User: How does a small protein grip a surface where exposed hydrophobic side chains and a strand's backbone lie among charged groups? That is the problem at this site on TsaE, a tRNA threonylcarbamoyladenosine biosynthesis protein from Salinibacter.

The target sequence: MPDMPPTETNAIQDRLPRTTNSVEDTMALGARIAQGLSPGAVVALYGDLGTGKTHFVKGVAQGLGLPPAEVRSPTFTILAVHDDGDRPLYHFDAYRVQTPDEFVELGFETYVHGDGLTCIEWAGRVADLLPADTVPLQFHHVAPSTRRITLGAPDSSSSEDDR

The starting minibinder: GRVTREVFEVELERKTRYRLTLIFHAMHEYAKKLGMSLEVNLLDGLEFEVQRSGRRARVRILRSSIEELSENRYRVRLEVEREDLN

The two are predicted to dock like this:
Amino acid sequence: MPDMPPTETNAIQDRLPRTTNSVEDTMALGARIAQGLSPGAVVALYGDLGTGKTHFVKGVAQGLGLPPAEVRSPTFTILAVHDDGDRPLYHFDAYRVQTPDEFVELGFETYVHGDGLTCIEWAGRVADLLPADTVPLQFHHVAPSTRRITLGAPDSSSSEDDR
Amino acid sequence: GRVTREVFEVELERKTRYRLTLIFHAMHEYAKKLGMSLEVNLLDGLEFEVQRSGRRARVRILRSSIEELSENRYRVRLEVEREDLN
């Protein structure tokens, strides 16, 4: 008997997996997914640099009525708060987070109880803090203009499956 | 660029006792007053950036105080120095 998916994942699962062939396609997917998610939803973004995570978040911003140009590469940013649209966007990048306590002290829990949408890049570093109904997305590089986005978090069994 | 020093005060209702969480939420409200997005690039609770449409400023907290008014209700006062970066 398959587990019942979290409500937020169920709301957007028909849009995935998706192969995108341009930045615009990746942004459009982000916008459509954002519009299917309820207030307080959390999306965890997994994938290496250059796999389209930030372009996806620009699409999310667009779907929330925020200008996508305001979303920037999170290379040096731990948290960006965009609160000048229809719904707030809370954009976390956990790459530089050294301990889960740092994430809690940022006030993560207070943002996910609000009316916005939270996107977390490099979410593996804070996986134990994520709400149970977090939507996990994996991003893969396929070709220079082509990306593949799938539902799911990285699995420890997948890192060991080539023995 | 231009340096502005000012005091910002806000009342917050939050289920937290971490000083840093209250500082971050007060800074979010300050950025909102400016019509700008808050960016946290350091976890020291002292230095922040605000930005909108390429316009950026650094905000440093010179002094802060937090007064608990009642359970989960706080008055946060920030003395800040804001420096335009462009």

Expert: It has to cover the nonpolar surface while leaving polar groups with partners or access to water. This design sets its first helix against the target around Glu105 and Tyr111, and pairs its second strand with the target's Ile78 to Val81. All structures and binding changes here come from computational assessment of predicted interfaces, not from measurement.

User: Does changing the binder's leucine 42 to serine weaken the interaction?

Expert: No, the predicted interaction tightens greatly, and this mutant becomes the running best. Either residue at this loop position only grazes the target's Ile78 and Arg96, so local contacts don't explain the gain. Elsewhere, binder Tyr18 and His28 gain hydrogen bonds to target Asp101 and Tyr111, respectively, while binder Thr21 loses its backbone pairing with target Glu105.

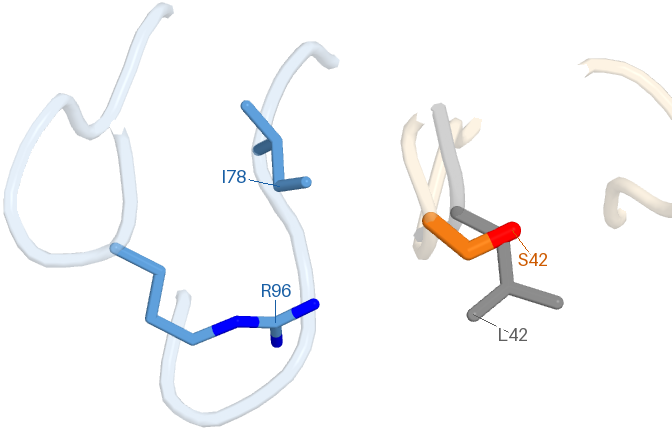
Leucine 42 to serine near target Ile78 and Arg96, with the old side chain gray, the new one orange and target residues blue. In every panel, a dashed line is a polar contact in that particular model; the description keeps to bonds found in a majority of the models.

User: Might the phenylalanine 24 to lysine mutant bind more poorly?

Expert: Yes, far poorer binding is expected. From the binder's first helix, phenylalanine rests against the target's Glu105 and Leu106. The lysine mutant cannot be placed reliably, so its contacts are unknown. The spot probably needs a nonpolar side chain, despite the nearby acid.

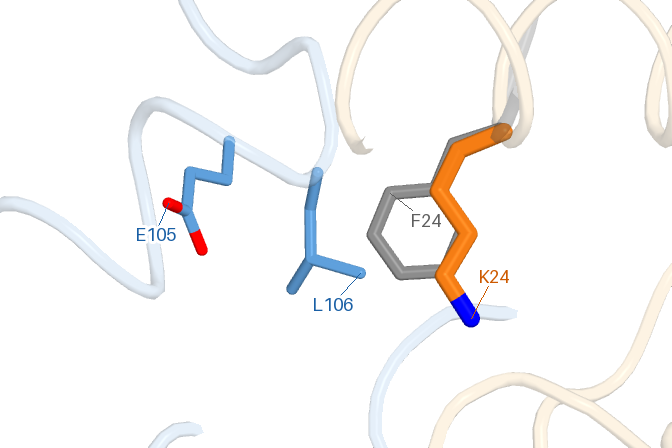
Phenylalanine 24 to lysine, overlaid on the earlier design's pose beside target Glu105 and Leu106.

User: Does histidine 28 to arginine reduce binding?

Expert: Yes, it is predicted to reduce it. This helix histidine touches target Val81 and hydrogen-bonds to Asp83 and Tyr111. Arginine keeps Val81, forms a salt bridge with Asp83 and reaches target Tyr90, but gives up the Tyr111 bond. The compact ring may fit better, even though arginine offers an attractive charge pair.

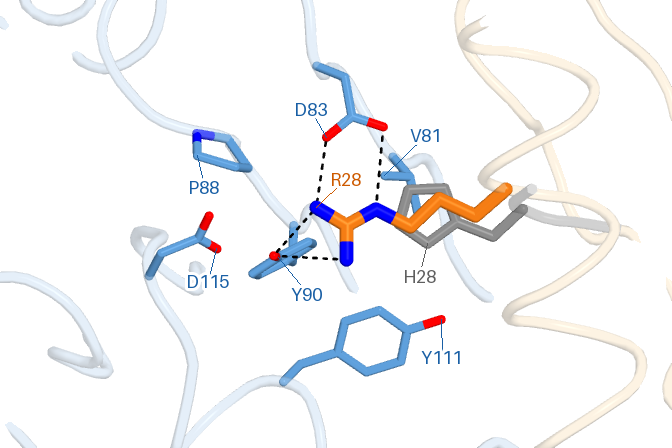
Histidine 28 to arginine among target Val81, Asp83, Tyr90 and Tyr111.

User: Does serine 64 to leucine weaken the interaction?

Expert: Yes, the modelled interaction weakens sharply. Neither residue at this position in the binder's fourth strand keeps in touch with the target, so direct contacts offer no explanation. Binder Tyr18 loses its bond to target Asp101 and contacts around target Glu105 shift, which may reflect an effect on the binder's fold or placement.

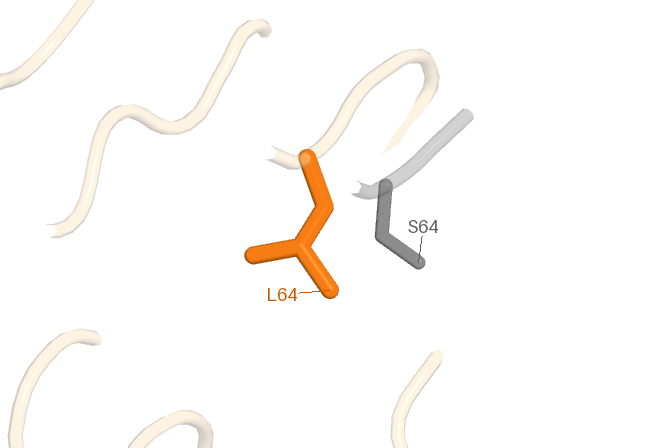
Serine 64 to leucine, with no target residue near enough to draw.

User: Would threonine 21 to valine be expected to bind more poorly?

Expert: Yes, it should bind far more poorly. This helix threonine lies against target Glu105 and hydrogen-bonds to its backbone. Valine is similar in size but has no hydroxyl, and the mutant has no dependable bound arrangement. Losing that hydrogen bond is a plausible cause.

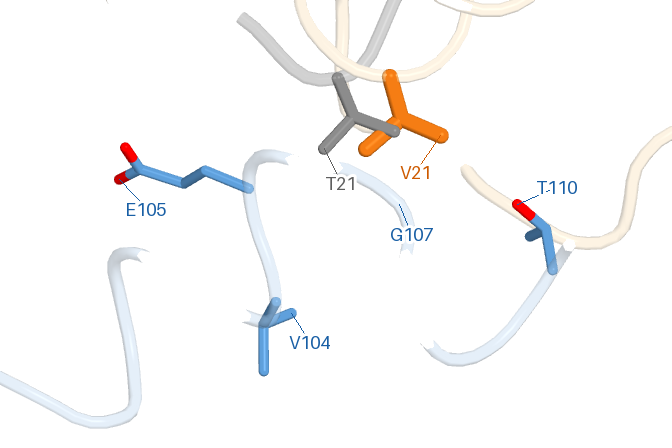
Threonine 21 to valine near target Val104, Glu105, Gly107 and Thr110.

User: Does leucine 38 to phenylalanine reduce binding?

Expert: Yes, computed binding falls. In the binder's second strand, both residues touch target Val81 and pair with its backbone. Neighbouring binder Ser37 stops leaning on target His82, but other contacts form, so the cause is unclear. The ring may be too bulky here.

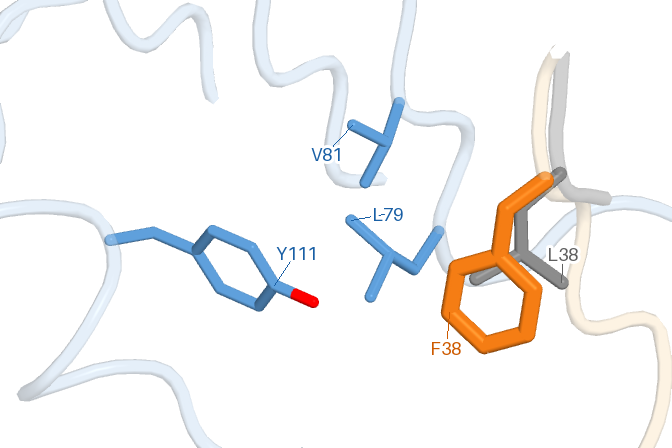
Leucine 38 to phenylalanine beside target Leu79, Val81 and Tyr111.

User: Does leucine 20 to tyrosine weaken the interaction?

Expert: Yes, a large weakening is predicted. Leucine, in the first helix, sits against target Glu105, whereas the tyrosine mutant yields no trustworthy complex. A bigger, more rigid side chain with a polar tip may be hard to accommodate there.

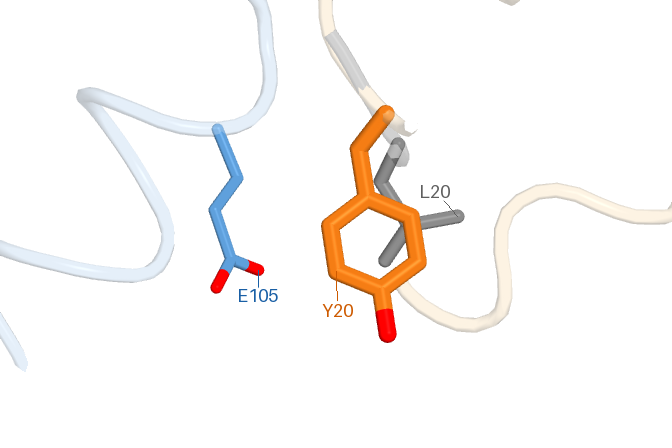
Leucine 20 to tyrosine beside target Glu105.

User: Might the leucine 43 to proline mutant bind less well?

Expert: Yes, much poorer binding is expected. This loop leucine spans the target's Ile78, Glu102 and Leu106, and with proline the binder's placement becomes uncertain. Proline restricts the backbone and removes its amide hydrogen, so it may distort the loop just beyond the paired strand.

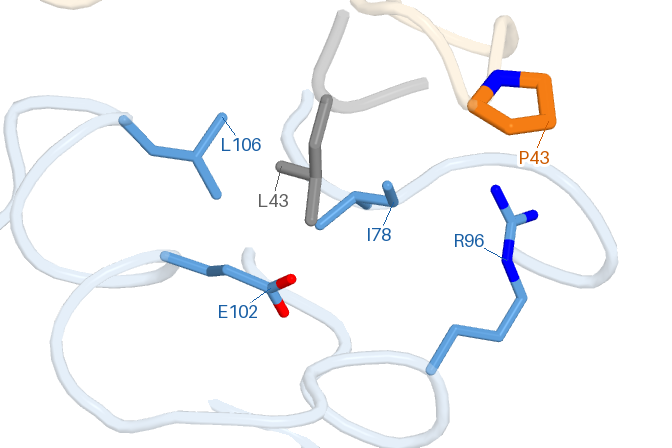
Leucine 43 to proline, overlaid on the earlier design's pose near target Ile78, Arg96, Glu102 and Leu106.

User: Does phenylalanine 24 to valine reduce binding?

Expert: No, it increases predicted binding, and Val24 joins Ser42 in the running best. Where the ring lay against target Glu105 and Leu106, valine only brushes Leu79, Leu106 and Tyr111. However, binder Leu20 now reaches target Leu106, and binder Thr21 gains hydrogen bonds to the target backbone at Glu105 and Gly107. A smaller nonpolar group may let the helix settle better, although the bonds to target Asp101 and Tyr111 are lost.

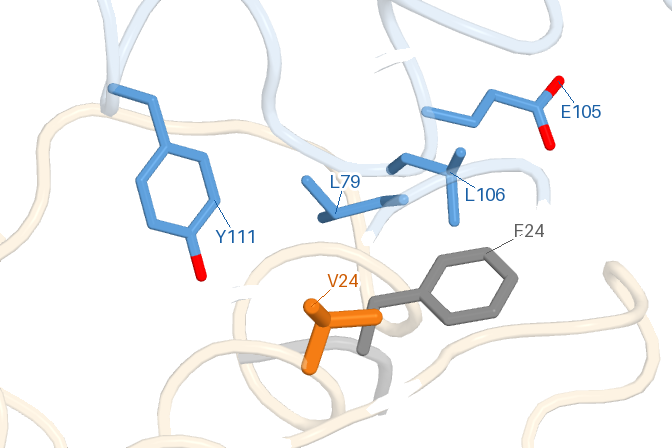
Phenylalanine 24 to valine among target Leu79, Glu105, Leu106 and Tyr111.

User: Does asparagine 41 to isoleucine weaken the interaction?

Expert: Yes, it weakens the modelled interaction. This loop asparagine rests against target Phe76 and hydrogen-bonds to Thr77. Isoleucine only skims those residues and Ile78. Its side chain cannot form the hydrogen bond, which probably contributes to the loss.

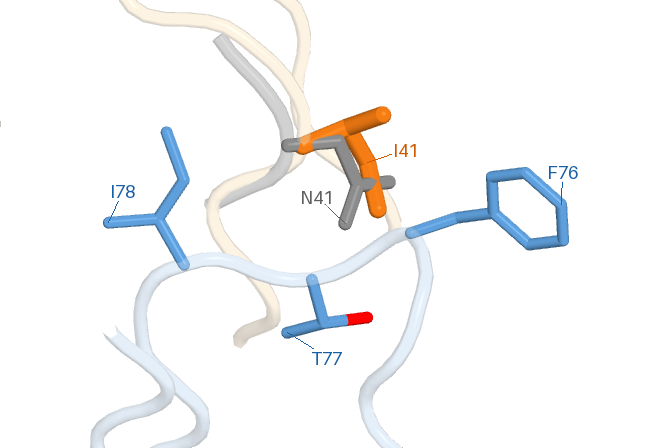
Asparagine 41 to isoleucine near target Phe76, Thr77 and Ile78.

User: Might arginine 14 to leucine give poorer binding?

Expert: No, predicted binding is similar, so the running best keeps arginine. From this loop, leucine makes fuller contact with target Thr110, which arginine hardly reaches. Binder Lys32 and Asn41 lose some packing, perhaps cancelling any benefit.

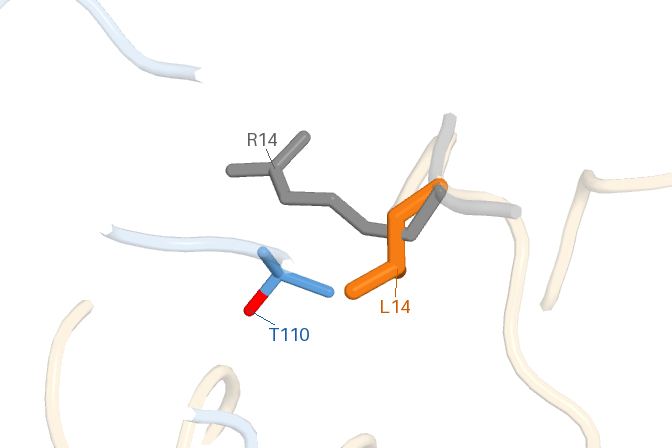
Arginine 14 to leucine beside target Thr110.

User: Does leucine 43 to valine reduce binding?

Expert: No, computed binding holds, though the replacement is not carried forward. Valine keeps target Glu102 but lets go of Ile78 and Leu106. Meanwhile, binder Val24 meets Leu106, and binder His28 engages target Tyr90 and Tyr111, possibly compensating. This suggests that proline's problem here goes beyond shorter reach.

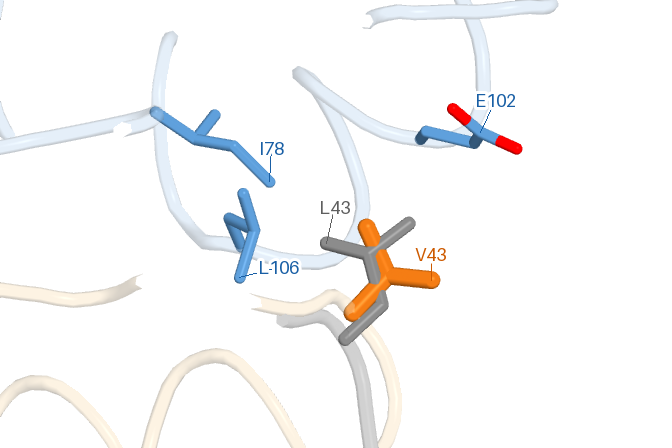
Leucine 43 to valine near target Ile78, Glu102 and Leu106.

User: Does serine 53 to glycine weaken the interaction?

Expert: No, the predicted interaction is essentially unaffected, and serine stays. This loop serine hydrogen-bonds to target Glu70 through both backbone and side chain. Glycine retains the backbone bond, so the hydroxyl appears dispensable.

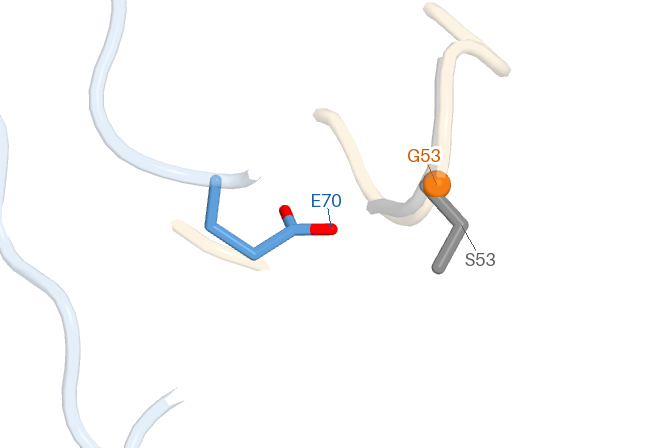
Serine 53 to glycine beside target Glu70.

User: Might the glutamate 39 to isoleucine mutant bind more poorly?

Expert: No, it is expected to bind better, and it becomes the running best. This second-strand position trades a salt bridge with target Arg72 for packing against Thr77 and Ala80. Binder His28 also gains packing and a hydrogen bond with target Tyr111. Isoleucine suits a strand, and covering nonpolar surface may be worth more than a charge pair that competes with water.

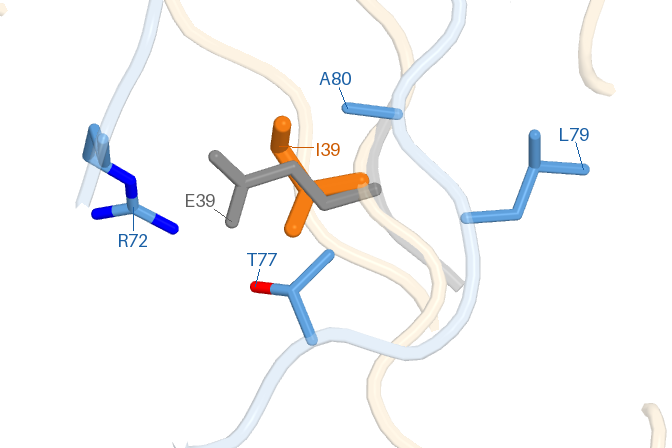
Glutamate 39 to isoleucine among target Arg72, Thr77, Leu79 and Ala80.

User: Does glycine 54 to tyrosine reduce binding?

Expert: No, binding is predicted to hold, and glycine stays. This loop position exchanges a glancing contact with target Glu70 for one with Arg72, to which binder Ser53 gains a backbone hydrogen bond. The added ring seems to find little to cover.

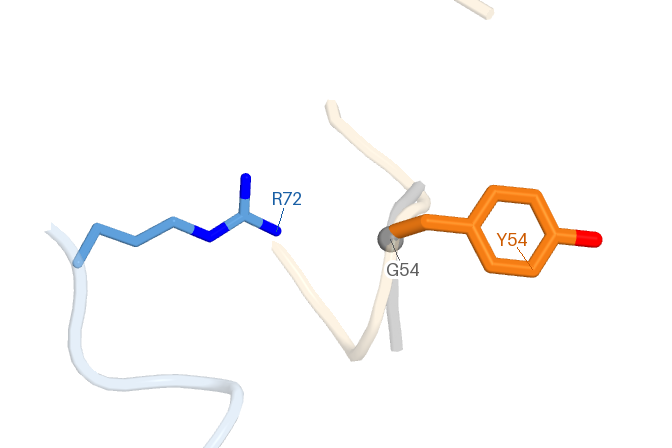
Glycine 54 to tyrosine near target Arg72.

User: Does returning valine 24 to phenylalanine weaken the interaction?

Expert: Yes, the computed interaction weakens. In the running best, valine contacts target Leu106. Phenylalanine adds Glu105, but binder Leu20 loses target Leu106 and binder Thr21 loses target Gly107. As in the earlier comparison, the ring appears to make its contacts at its neighbours' expense.

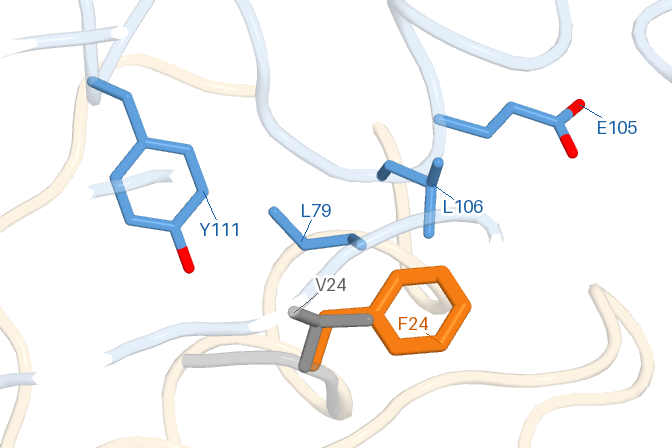
Valine 24 to phenylalanine among target Leu79, Glu105, Leu106 and Tyr111.

User: Would valine 24 to isoleucine be expected to bind more poorly?

Expert: No, similar binding is expected, and valine stays. Isoleucine touches target Tyr111 as well as Leu106, but binder Leu20 loses Leu106 and binder Thr21 loses its hydrogen bond to target Gly107. With this modest increase in size, gains and losses seem to balance.

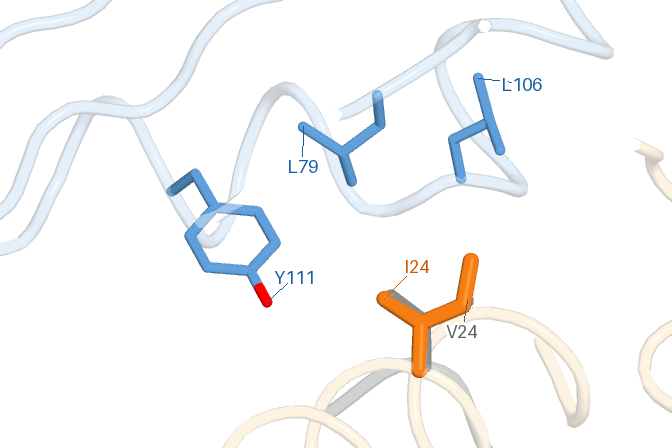
Valine 24 to isoleucine near target Leu79, Leu106 and Tyr111.

User: Does arginine 52 to asparagine reduce binding?

Expert: No, modelled binding holds, and the running best is unchanged. Arginine in the binder's third strand forms a salt bridge with target Asp84, whereas asparagine merely brushes target Glu70. That bridge apparently contributes little.

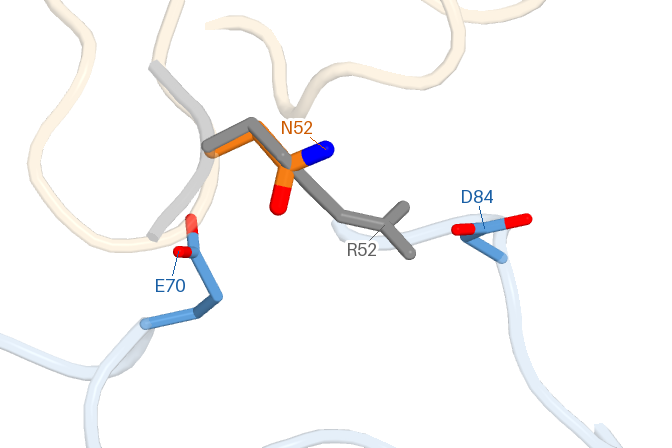
Arginine 52 to asparagine near target Glu70 and Asp84.

User: Which design comes out best overall?

Expert: The one combining leucine 42 to serine, phenylalanine 24 to valine and glutamate 39 to isoleucine. It is predicted to bind far better than the start, with a confidently modelled interface.

Its sequence: GRVTREVFEVELERKTRYRLTLIVHAMHEYAKKLGMSLIVNSLDGLEFEVQRSGRRARVRILRSSIEELSENRYRVRLEVEREDLN

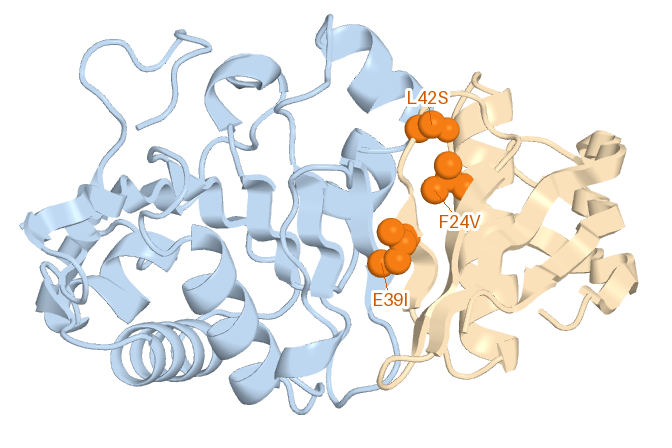
The whole final complex, with the target pale blue, the binder pale orange and side chains that differ from the start as orange spheres.

User: What does this target want from a binder?

Expert: The predictions favor a closely seated helix beside a paired strand. On the binder's helix, that means leucine at 20 and a compact nonpolar residue, valine or isoleucine, at 24, facing target Glu105 and Leu106. They also favor threonine at 21 to hydrogen-bond with the target backbone, and histidine at 28 to engage target Asp83 and Tyr111.

Along the strand, binder Leu38 and Val40 pair with the target backbone, while isoleucine at 39 covers target Thr77 and Ala80. In the binder's following loop, the predictions favor hydrogen-bonding asparagine at 41, serine over leucine at 42, and leucine or valine at 43. Binder positions 14 and 52 to 54 tolerate the replacements tried.

The predictions argue against aromatic bulk at binder positions 20, 24 and 38, lysine at 24, arginine at 28, nonpolar substitutes at 21 and 41, and proline at 43. They also disfavor leucine at 64, even though it lies away from the interface.